# Side-chain replacements in a nanobody facing a thioredoxin-like fold

A single tryptophan sits on a β-strand of the target, a thioredoxin-like fold domain-containing protein from Thermodesulfobacteriaceae. Together with neighbouring strands, loops and a short helix, it forms the site considered here. The binder is a nanobody (VHH). All structures are predictions, and every verdict on binding is computed from them rather than measured.

Target sequence: MQRFVKVFGTGCLKCETLYENVKKAAQELGIEVFIEKVQDIKQMALFGVLKTPGLWIDGQLVSQGELLSVEDVKKLLSK

Starting nanobody: QVQLQESGGGLVQAGGSLRLSCAASGSIADIDIVTWYRQAPGKQREWVATMRGSTLKVYASSVEGRFTLSRDNAKNTVYLQMNSLKPEDTAVYYCNLATRRRDYWGQGTQVTVSS

In silico complex, binder last:
């Protein structure tokens, strides 16, 4: 089963790091994810992202305004 | 438990219109977000439009003013009305429906716009 993850941000360092942390977390858990980078400001507003980076997993905005570690992301993907 | 089926694609001349449908096989009463993507040959999948609820809609700049999202909850179907089509709109179009718990993908429908 493939998980759907969105990483919200306008190309900042924290946003790119979060994207890489999601990839690593999925790899360490042995799960497949489709990761979409969302940089469009109108889309971010529609999803309720007020602070970048934002993280969306399977229909839920689970974090915003924080750079989550690989371990933090693993916990969220394991729920 | 929801399967999605896109339809309504086909061949159309530039300037024409098509309406794509994304029909769900089960209840979608709790669908929160509808997104359409497209993928042209040799290109990455790109975002086309997103709707949250039934009224909040955003579109990629390349399609704004030409494409319109809508939904019919009684028929468990979402629509993408595409007007003033251009050859650069040629792609496979995919719908994604997200509930608050998970999301679902369709298989895609081909849209080809000839000049």

Residues are numbered sequentially along each chain, not by an antibody scheme. At the start, the nanobody's CDR1 meets target Phe47 and Trp56, CDR2 lies along the helix bearing Lys42, Gln43 and Leu46, and CDR3 reaches Phe4 and Asp58. Each trial alters the reference, meaning the best design so far, and is compared with it.

## Trial 1: Ile31Val and Leu56Arg

Binder Ile31, in CDR1, has no steady contact with the target, while Leu56, in CDR2, rests against target Leu46. Replacing both is predicted to strengthen binding, and the pair enters the reference. Val31 also makes no steady contact, and Arg56 still rests on Leu46. Arginine's long stem can plausibly cover a leucine while its charged tip stays in water, but the contacts do not reveal which replacement helps.

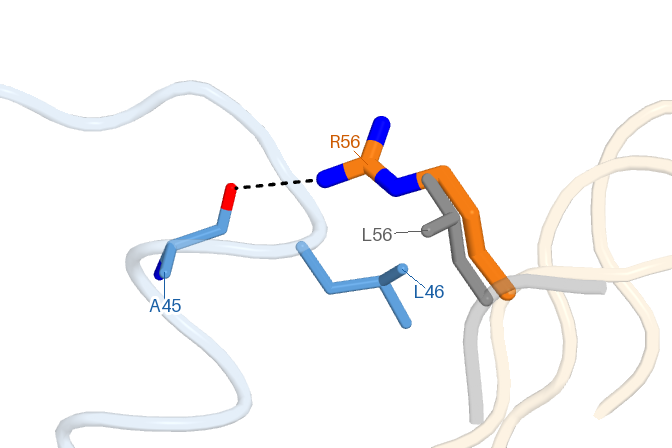
Leu56Arg beside target Ala45 and Leu46, with the old side chain in gray, the new one in orange and target residues in blue. In every panel, a dashed line is a polar contact in that particular model; the text goes by what most predictions agree on, which may be fewer bonds.

## Trial 2: Arg100Leu

In CDR3, binder Arg100 hydrogen-bonds through its backbone to target Gln60. The leucine variant is expected to be a weaker binder and is set aside. It has no reliably modelled position on the target. Leucine offers the same backbone groups, so the original contact does not explain the loss.

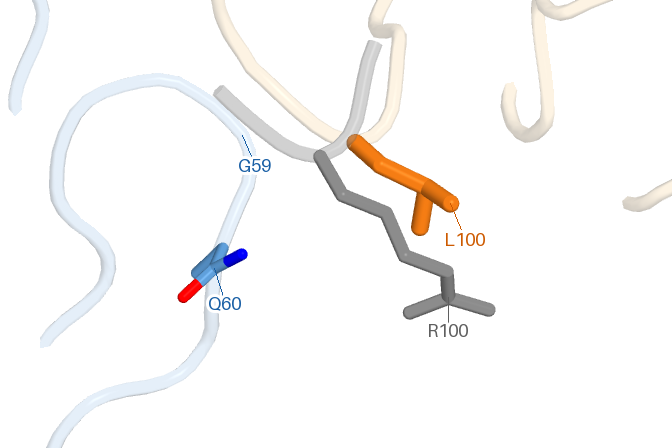
Arg100Leu near target Gly59 and Gln60.

## Trial 3: Asn96Met

Binder Asn96, at the base of CDR3, lies against target Phe4. Methionine here is predicted to weaken binding greatly, so asparagine stays. The model cannot place the variant with confidence. Although methionine often suits an aromatic neighbour, its longer side chain may not fit this space.

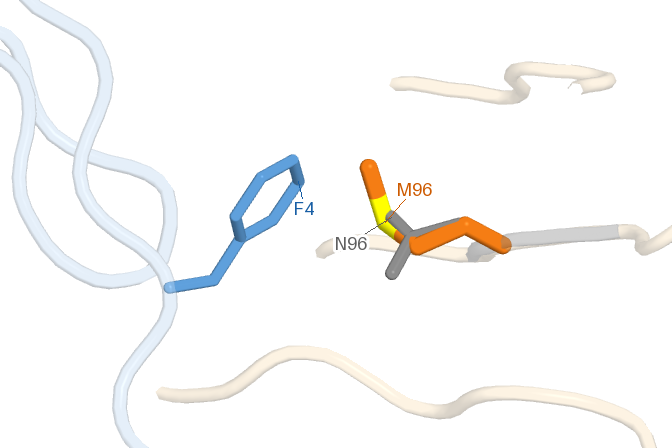
Asn96Met near target Phe4, with the variant laid onto the earlier design's pose.

## Trial 4: Thr99Asn and Arg100Tyr

Binder Thr99 only grazes target Asp58 and Gly59, and Arg100 makes its backbone bond to Gln60. The double replacement is expected to give a much weaker binder and is dropped. Its docking is uncertain. Both variants lacking Arg100 fare poorly, which hints that this side chain matters, although Asn99 may add to the damage.

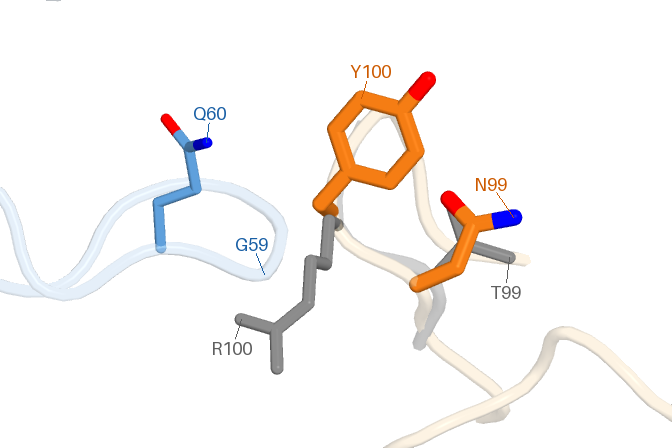
Thr99Asn and Arg100Tyr beside target Gly59 and Gln60.

## Trial 5: Tyr59Gln

The backbone of binder Tyr59, in CDR2, hydrogen-bonds to target Lys42. Glutamine leaves predicted binding about the same, and the reference keeps tyrosine. The bond persists, as one might expect of a contact that does not use the side chain.

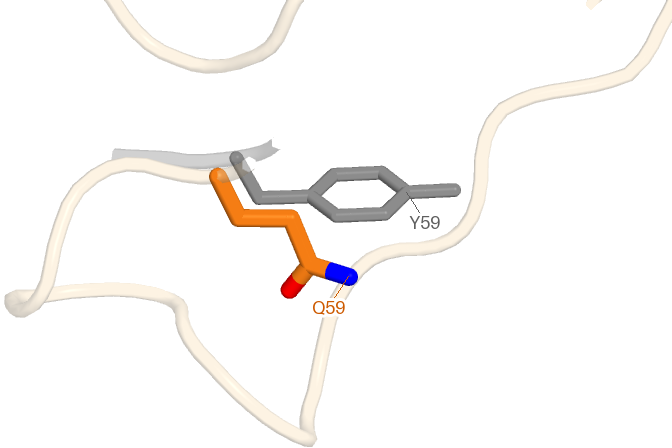
Tyr59Gln, with no target residue close enough to be drawn.

## Trial 6: Thr50Asp

Binder Thr50, in CDR2, sits against target Leu46 and Phe47. Aspartate is predicted to weaken binding severely and is not adopted. No dependable arrangement of the complex emerges. A carboxylate pressed against these nonpolar side chains would probably shed water without gaining a compensating partner.

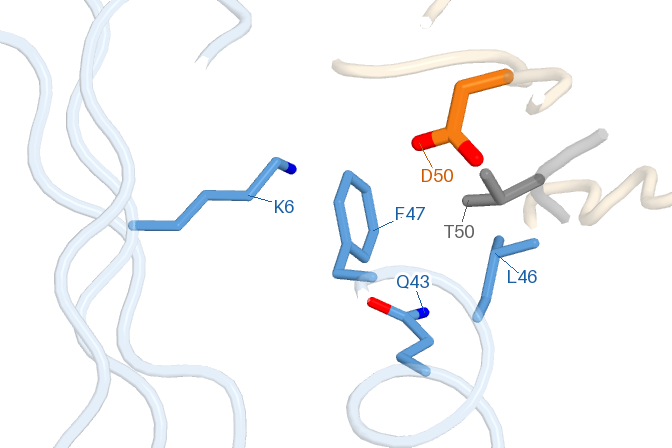
Thr50Asp among target Lys6, Gln43, Leu46 and Phe47.

## Trial 7: Arg101Gly

Binder Arg101, in CDR3, brushes target Asp58. With glycine, expected binding is essentially unchanged, and arginine is retained. Gly101 forms a backbone-to-backbone hydrogen bond with Asp58, while binder Asp103 now touches Asp58 and bonds to the backbone of target Gly59. Either the arginine side chain contributes little or these additions offset its removal.

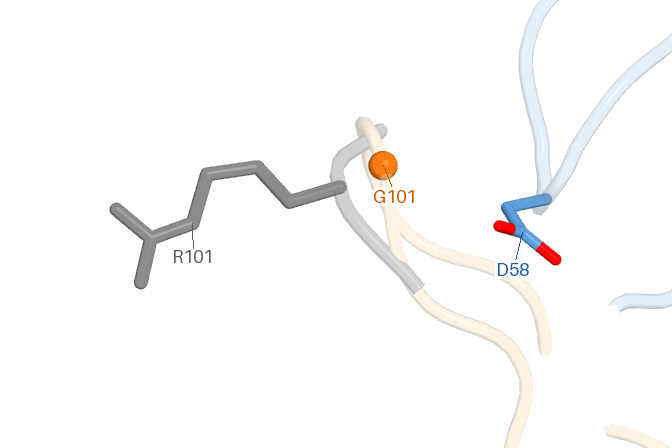
Arg101Gly beside target Asp58.

## Trial 8: Asp103Ala

Binder Asp103, in CDR3, lies on target Phe4 with its negative charge close to that of target Asp58. The alanine variant is expected to be a stronger binder and becomes the reference. Ala103 keeps the Phe4 contact, and binder Arg101 gains a backbone-to-backbone bond with Asp58. Relief of repulsion between the acids is the likely reason for the gain.

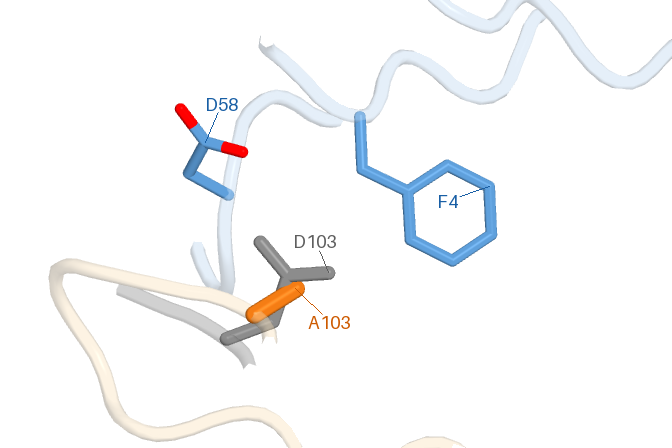
Asp103Ala beside target Phe4 and Asp58.

## Trial 9: Tyr59Phe

This replacement removes the hydroxyl from binder Tyr59, whose backbone bonds to target Lys42. Predicted binding hardly moves, and the reference stands. Phe59 preserves the bond. Since glutamine is also tolerated, neither the hydroxyl nor the ring appears necessary.

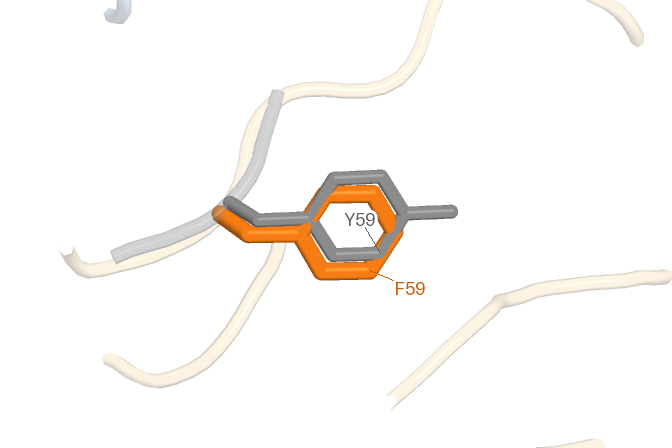
Tyr59Phe, with no target residue near enough to appear.

## Trial 10: Ile33Tyr

Binder Ile33, in CDR1, nestles against target Phe47 and Trp56. Tyrosine is predicted to weaken binding, so isoleucine remains. Tyr33 touches Phe47 but loses the tryptophan. A compact, branched side chain probably fits between these aromatics better than a long, flat ring does.

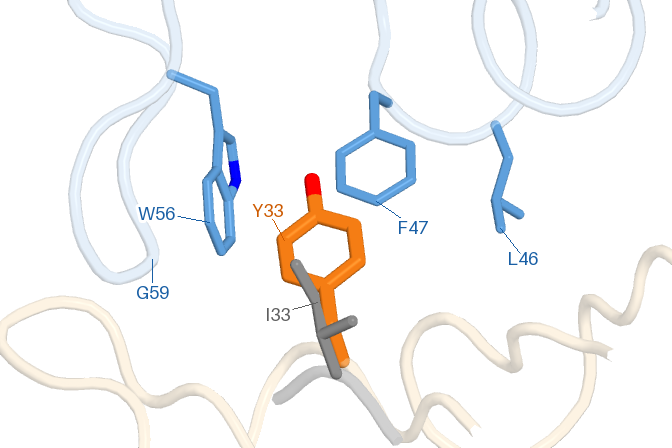
Ile33Tyr with target Leu46, Phe47, Trp56 and Gly59.

## Trial 11: Arg56Glu and Arg101Lys

In the current reference, binder Arg56 both covers target Leu46 and hydrogen-bonds to its backbone, while Arg101 pairs backbones with target Asp58. Changing both is expected to yield a far weaker binder, and neither replacement is kept. The variant's placement is unreliable. Glu56 is the likelier cause, since it cannot donate a hydrogen bond to a backbone carbonyl and position 101 tolerated glycine earlier, but this trial cannot separate the two.

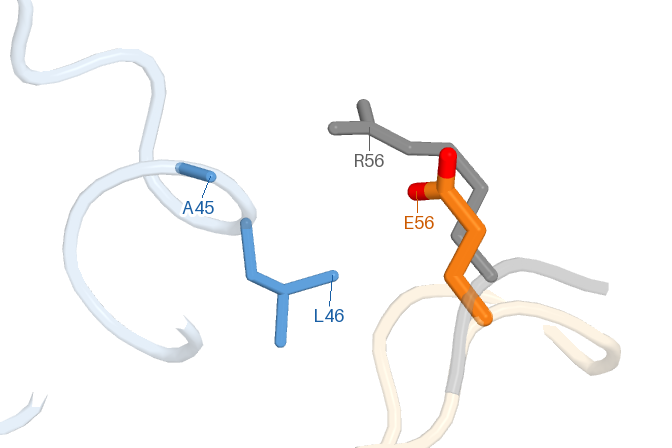
Arg56Glu beside target Ala45 and Leu46.

## Trial 12: Arg56Leu and Arg102Lys

Binder Arg56, with its packing and hydrogen bond at target Leu46, returns to leucine. Lysine replaces CDR3 Arg102, which touches target Met1 and pairs backbones with Asp58. Together they are predicted to weaken binding and are discarded. Lys102 preserves its predecessor's contacts, whereas Leu56 packs without the hydrogen bond. That points to position 56, without clearing Lys102.

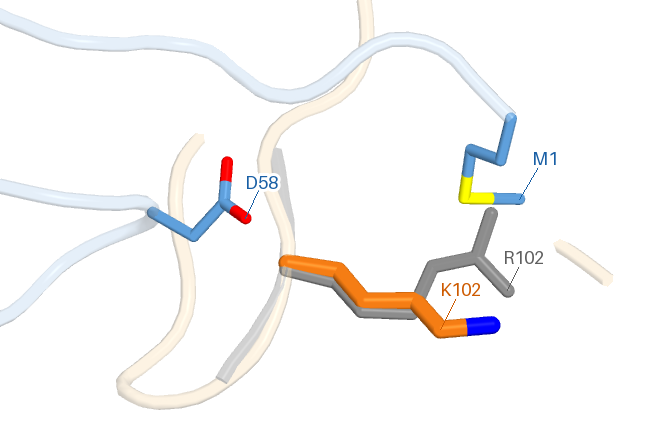
Arg102Lys beside target Met1 and Asp58.

## Trial 13: Arg56Asn

Here binder Arg56, which lies on target Leu46 and bonds to its backbone, is replaced alone. The variant is expected to be a weaker binder, so arginine stays. Asn56 scarcely reaches Leu46, and the backbone bond between binder Arg101 and target Asp58 disappears. Asparagine can donate hydrogen bonds but seems too short to do arginine's work.

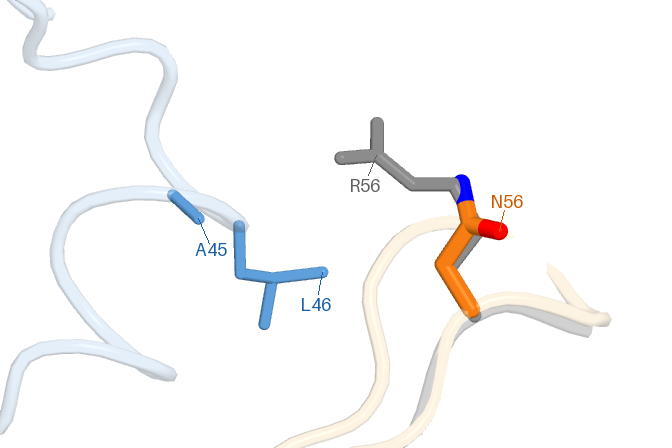
Arg56Asn near target Ala45 and Leu46.

## Trial 14: Arg52His and Ala103Ser

Binder Arg52, in CDR2, also packs against target Leu46 and bonds to its backbone, while Ala103 rests on target Phe4. The pair of replacements is predicted to weaken binding sharply and is rejected. His52 keeps the packing but not the bond, and Ser103 only skims Phe4. Binder Val58 gains contact with target Gln43, but Arg102 loses its backbone bond to Asp58. Histidine's shorter reach and serine's polarity could each contribute.

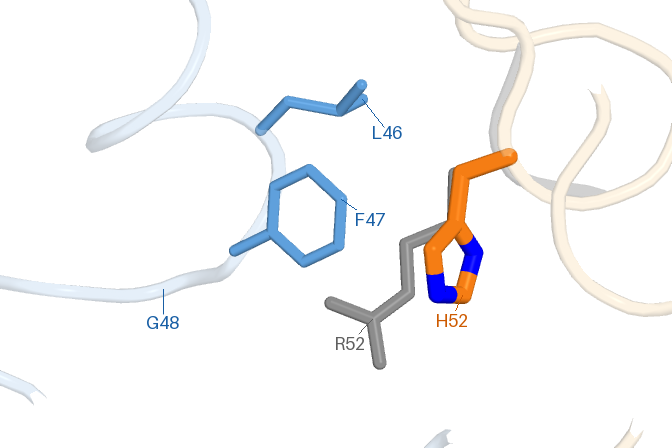
Arg52His beside target Leu46, Phe47 and Gly48.

## Trial 15: Asn96Ser and Ala98Val

In CDR3, binder Asn96 touches target Phe4 and Ala98 touches target Trp56. With serine and valine in their places, the nanobody is expected to be a weaker binder, and the reference is unchanged. Ser96 largely withdraws from Phe4, while Val98 contacts both aromatics. Binder Arg101 and Arg102 lose their backbone bonds to target Asp58. The loop may be shifting unfavourably, though either replacement could be responsible.

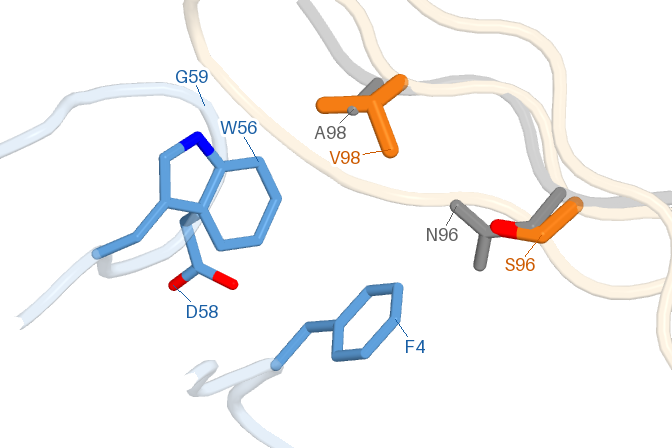
Asn96Ser and Ala98Val with target Phe4, Trp56, Asp58 and Gly59.

## Trial 16: Arg56Lys and Arg102His

Binder Arg56 packs and bonds at target Leu46, and Arg102 contacts target Met1 and the Asp58 backbone. Exchanging them for lysine and histidine is predicted to weaken binding, so both arginines remain. Lys56 and His102 keep the packing but lose the hydrogen bonds, and binder Arg101 also releases Asp58. Positive charge at position 56 may be insufficient without arginine's guanidinium group, although His102 clouds that inference.

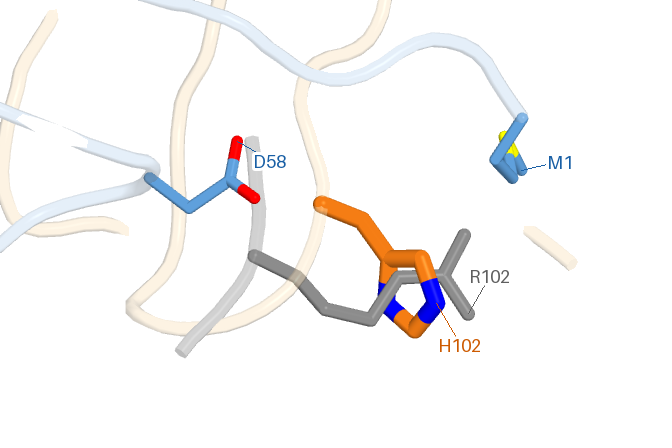
Arg102His beside target Met1 and Asp58.

## Trial 17: Tyr59Phe and Ala103Val

Binder Tyr59 bonds through its backbone to target Lys42, and Ala103 lies on target Phe4. This combination is predicted to strengthen binding and becomes the reference. Phe59 keeps its bond, while Val103 spreads across target Phe4, Trp56 and Asp58. Because Tyr59Phe alone was neutral, valine's fuller nonpolar packing probably supplies the gain. Binder Asn96 loses contact with Phe4, and Arg101 and Arg102 lose their backbone bonds to Asp58, so those interactions appear dispensable here.

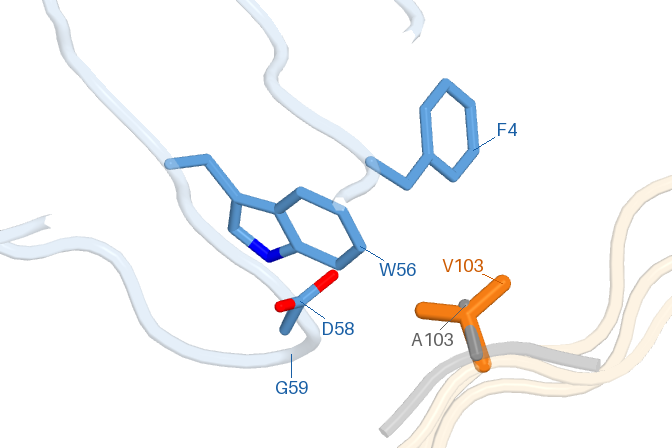
Ala103Val among target Phe4, Trp56, Asp58 and Gly59.

## Trial 18: Arg101Asp and Arg102Asp

Binder Arg101 now only grazes target Asp58, and Arg102 lightly touches Met1 and Asp58. Turning both into aspartate is expected to make a much weaker binder, and the reference holds. Asp101 gains a hydrogen bond to target Gln60, while Asp102 stays at the fringe of Asp58. Repulsion from that target acid likely outweighs the new bond, echoing the result at position 103.

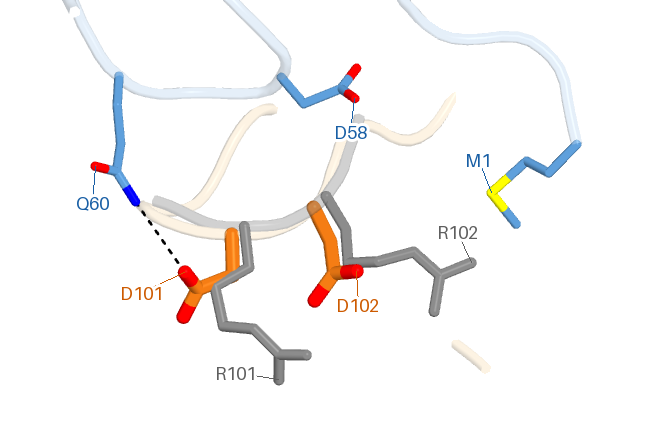
Arg101Asp and Arg102Asp near target Met1, Asp58 and Gln60.

## The resulting nanobody

The best design overall comes from trial 17 and differs from the start by Ile31Val, Leu56Arg, Tyr59Phe and Asp103Val. It is expected to be a far stronger binder than the starting nanobody, and its interface is modelled with confidence.

Final nanobody: QVQLQESGGGLVQAGGSLRLSCAASGSIADVDIVTWYRQAPGKQREWVATMRGSTRKVFASSVEGRFTLSRDNAKNTVYLQMNSLKPEDTAVYYCNLATRRRVYWGQGTQVTVSS

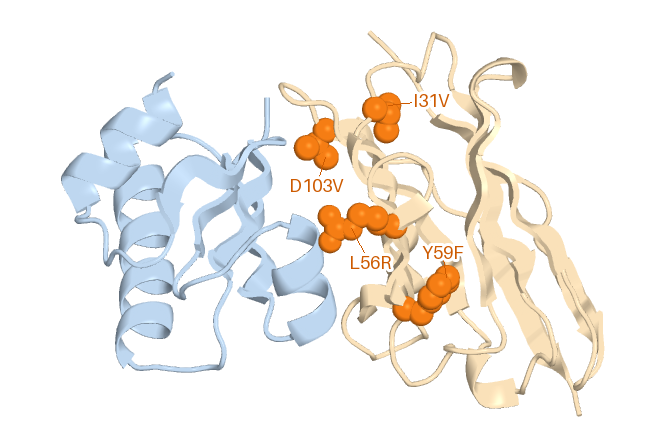
The final complex, with the target in pale blue, the binder in pale orange and side chains that differ from the start as orange spheres.

## What the target asks of a binder

Against the target's aromatic patch, the predictions favour compact nonpolar side chains: binder Ile33 on Phe47 and Trp56, Ala98 on Trp56, and Val103 across Phe4 and Trp56. More bulk is not automatically helpful, as Tyr33 and Met96 show.

At the target helix, they favour uncharged Thr50 against Leu46 and Phe47, with arginines at binder positions 52 and 56. Arg52 packs on Leu46 and bonds to its backbone, though it is never replaced alone. Arg56 packs there too, but its hydrogen bond appears in only some models and is absent from the final one. Position 59 works through its backbone and accepts varied side chains.

The binder's framework completes the modelled interface, untested by these trials. Tyr37 hydrogen-bonds to target Lys6 and Glu36, and Glu64 forms a salt bridge with Lys42. Binder Arg45 packs on target Phe34, Trp47 on Asp40 and Gln43, and Trp105 on Phe4.

Finally, the predictions favour retaining Asn96 and Arg100 in the binder, although their contacts do not fully explain why. They disfavour acidic side chains facing target Leu46 and Phe47, and negative charge in the stretch of CDR3 that passes target Asp58.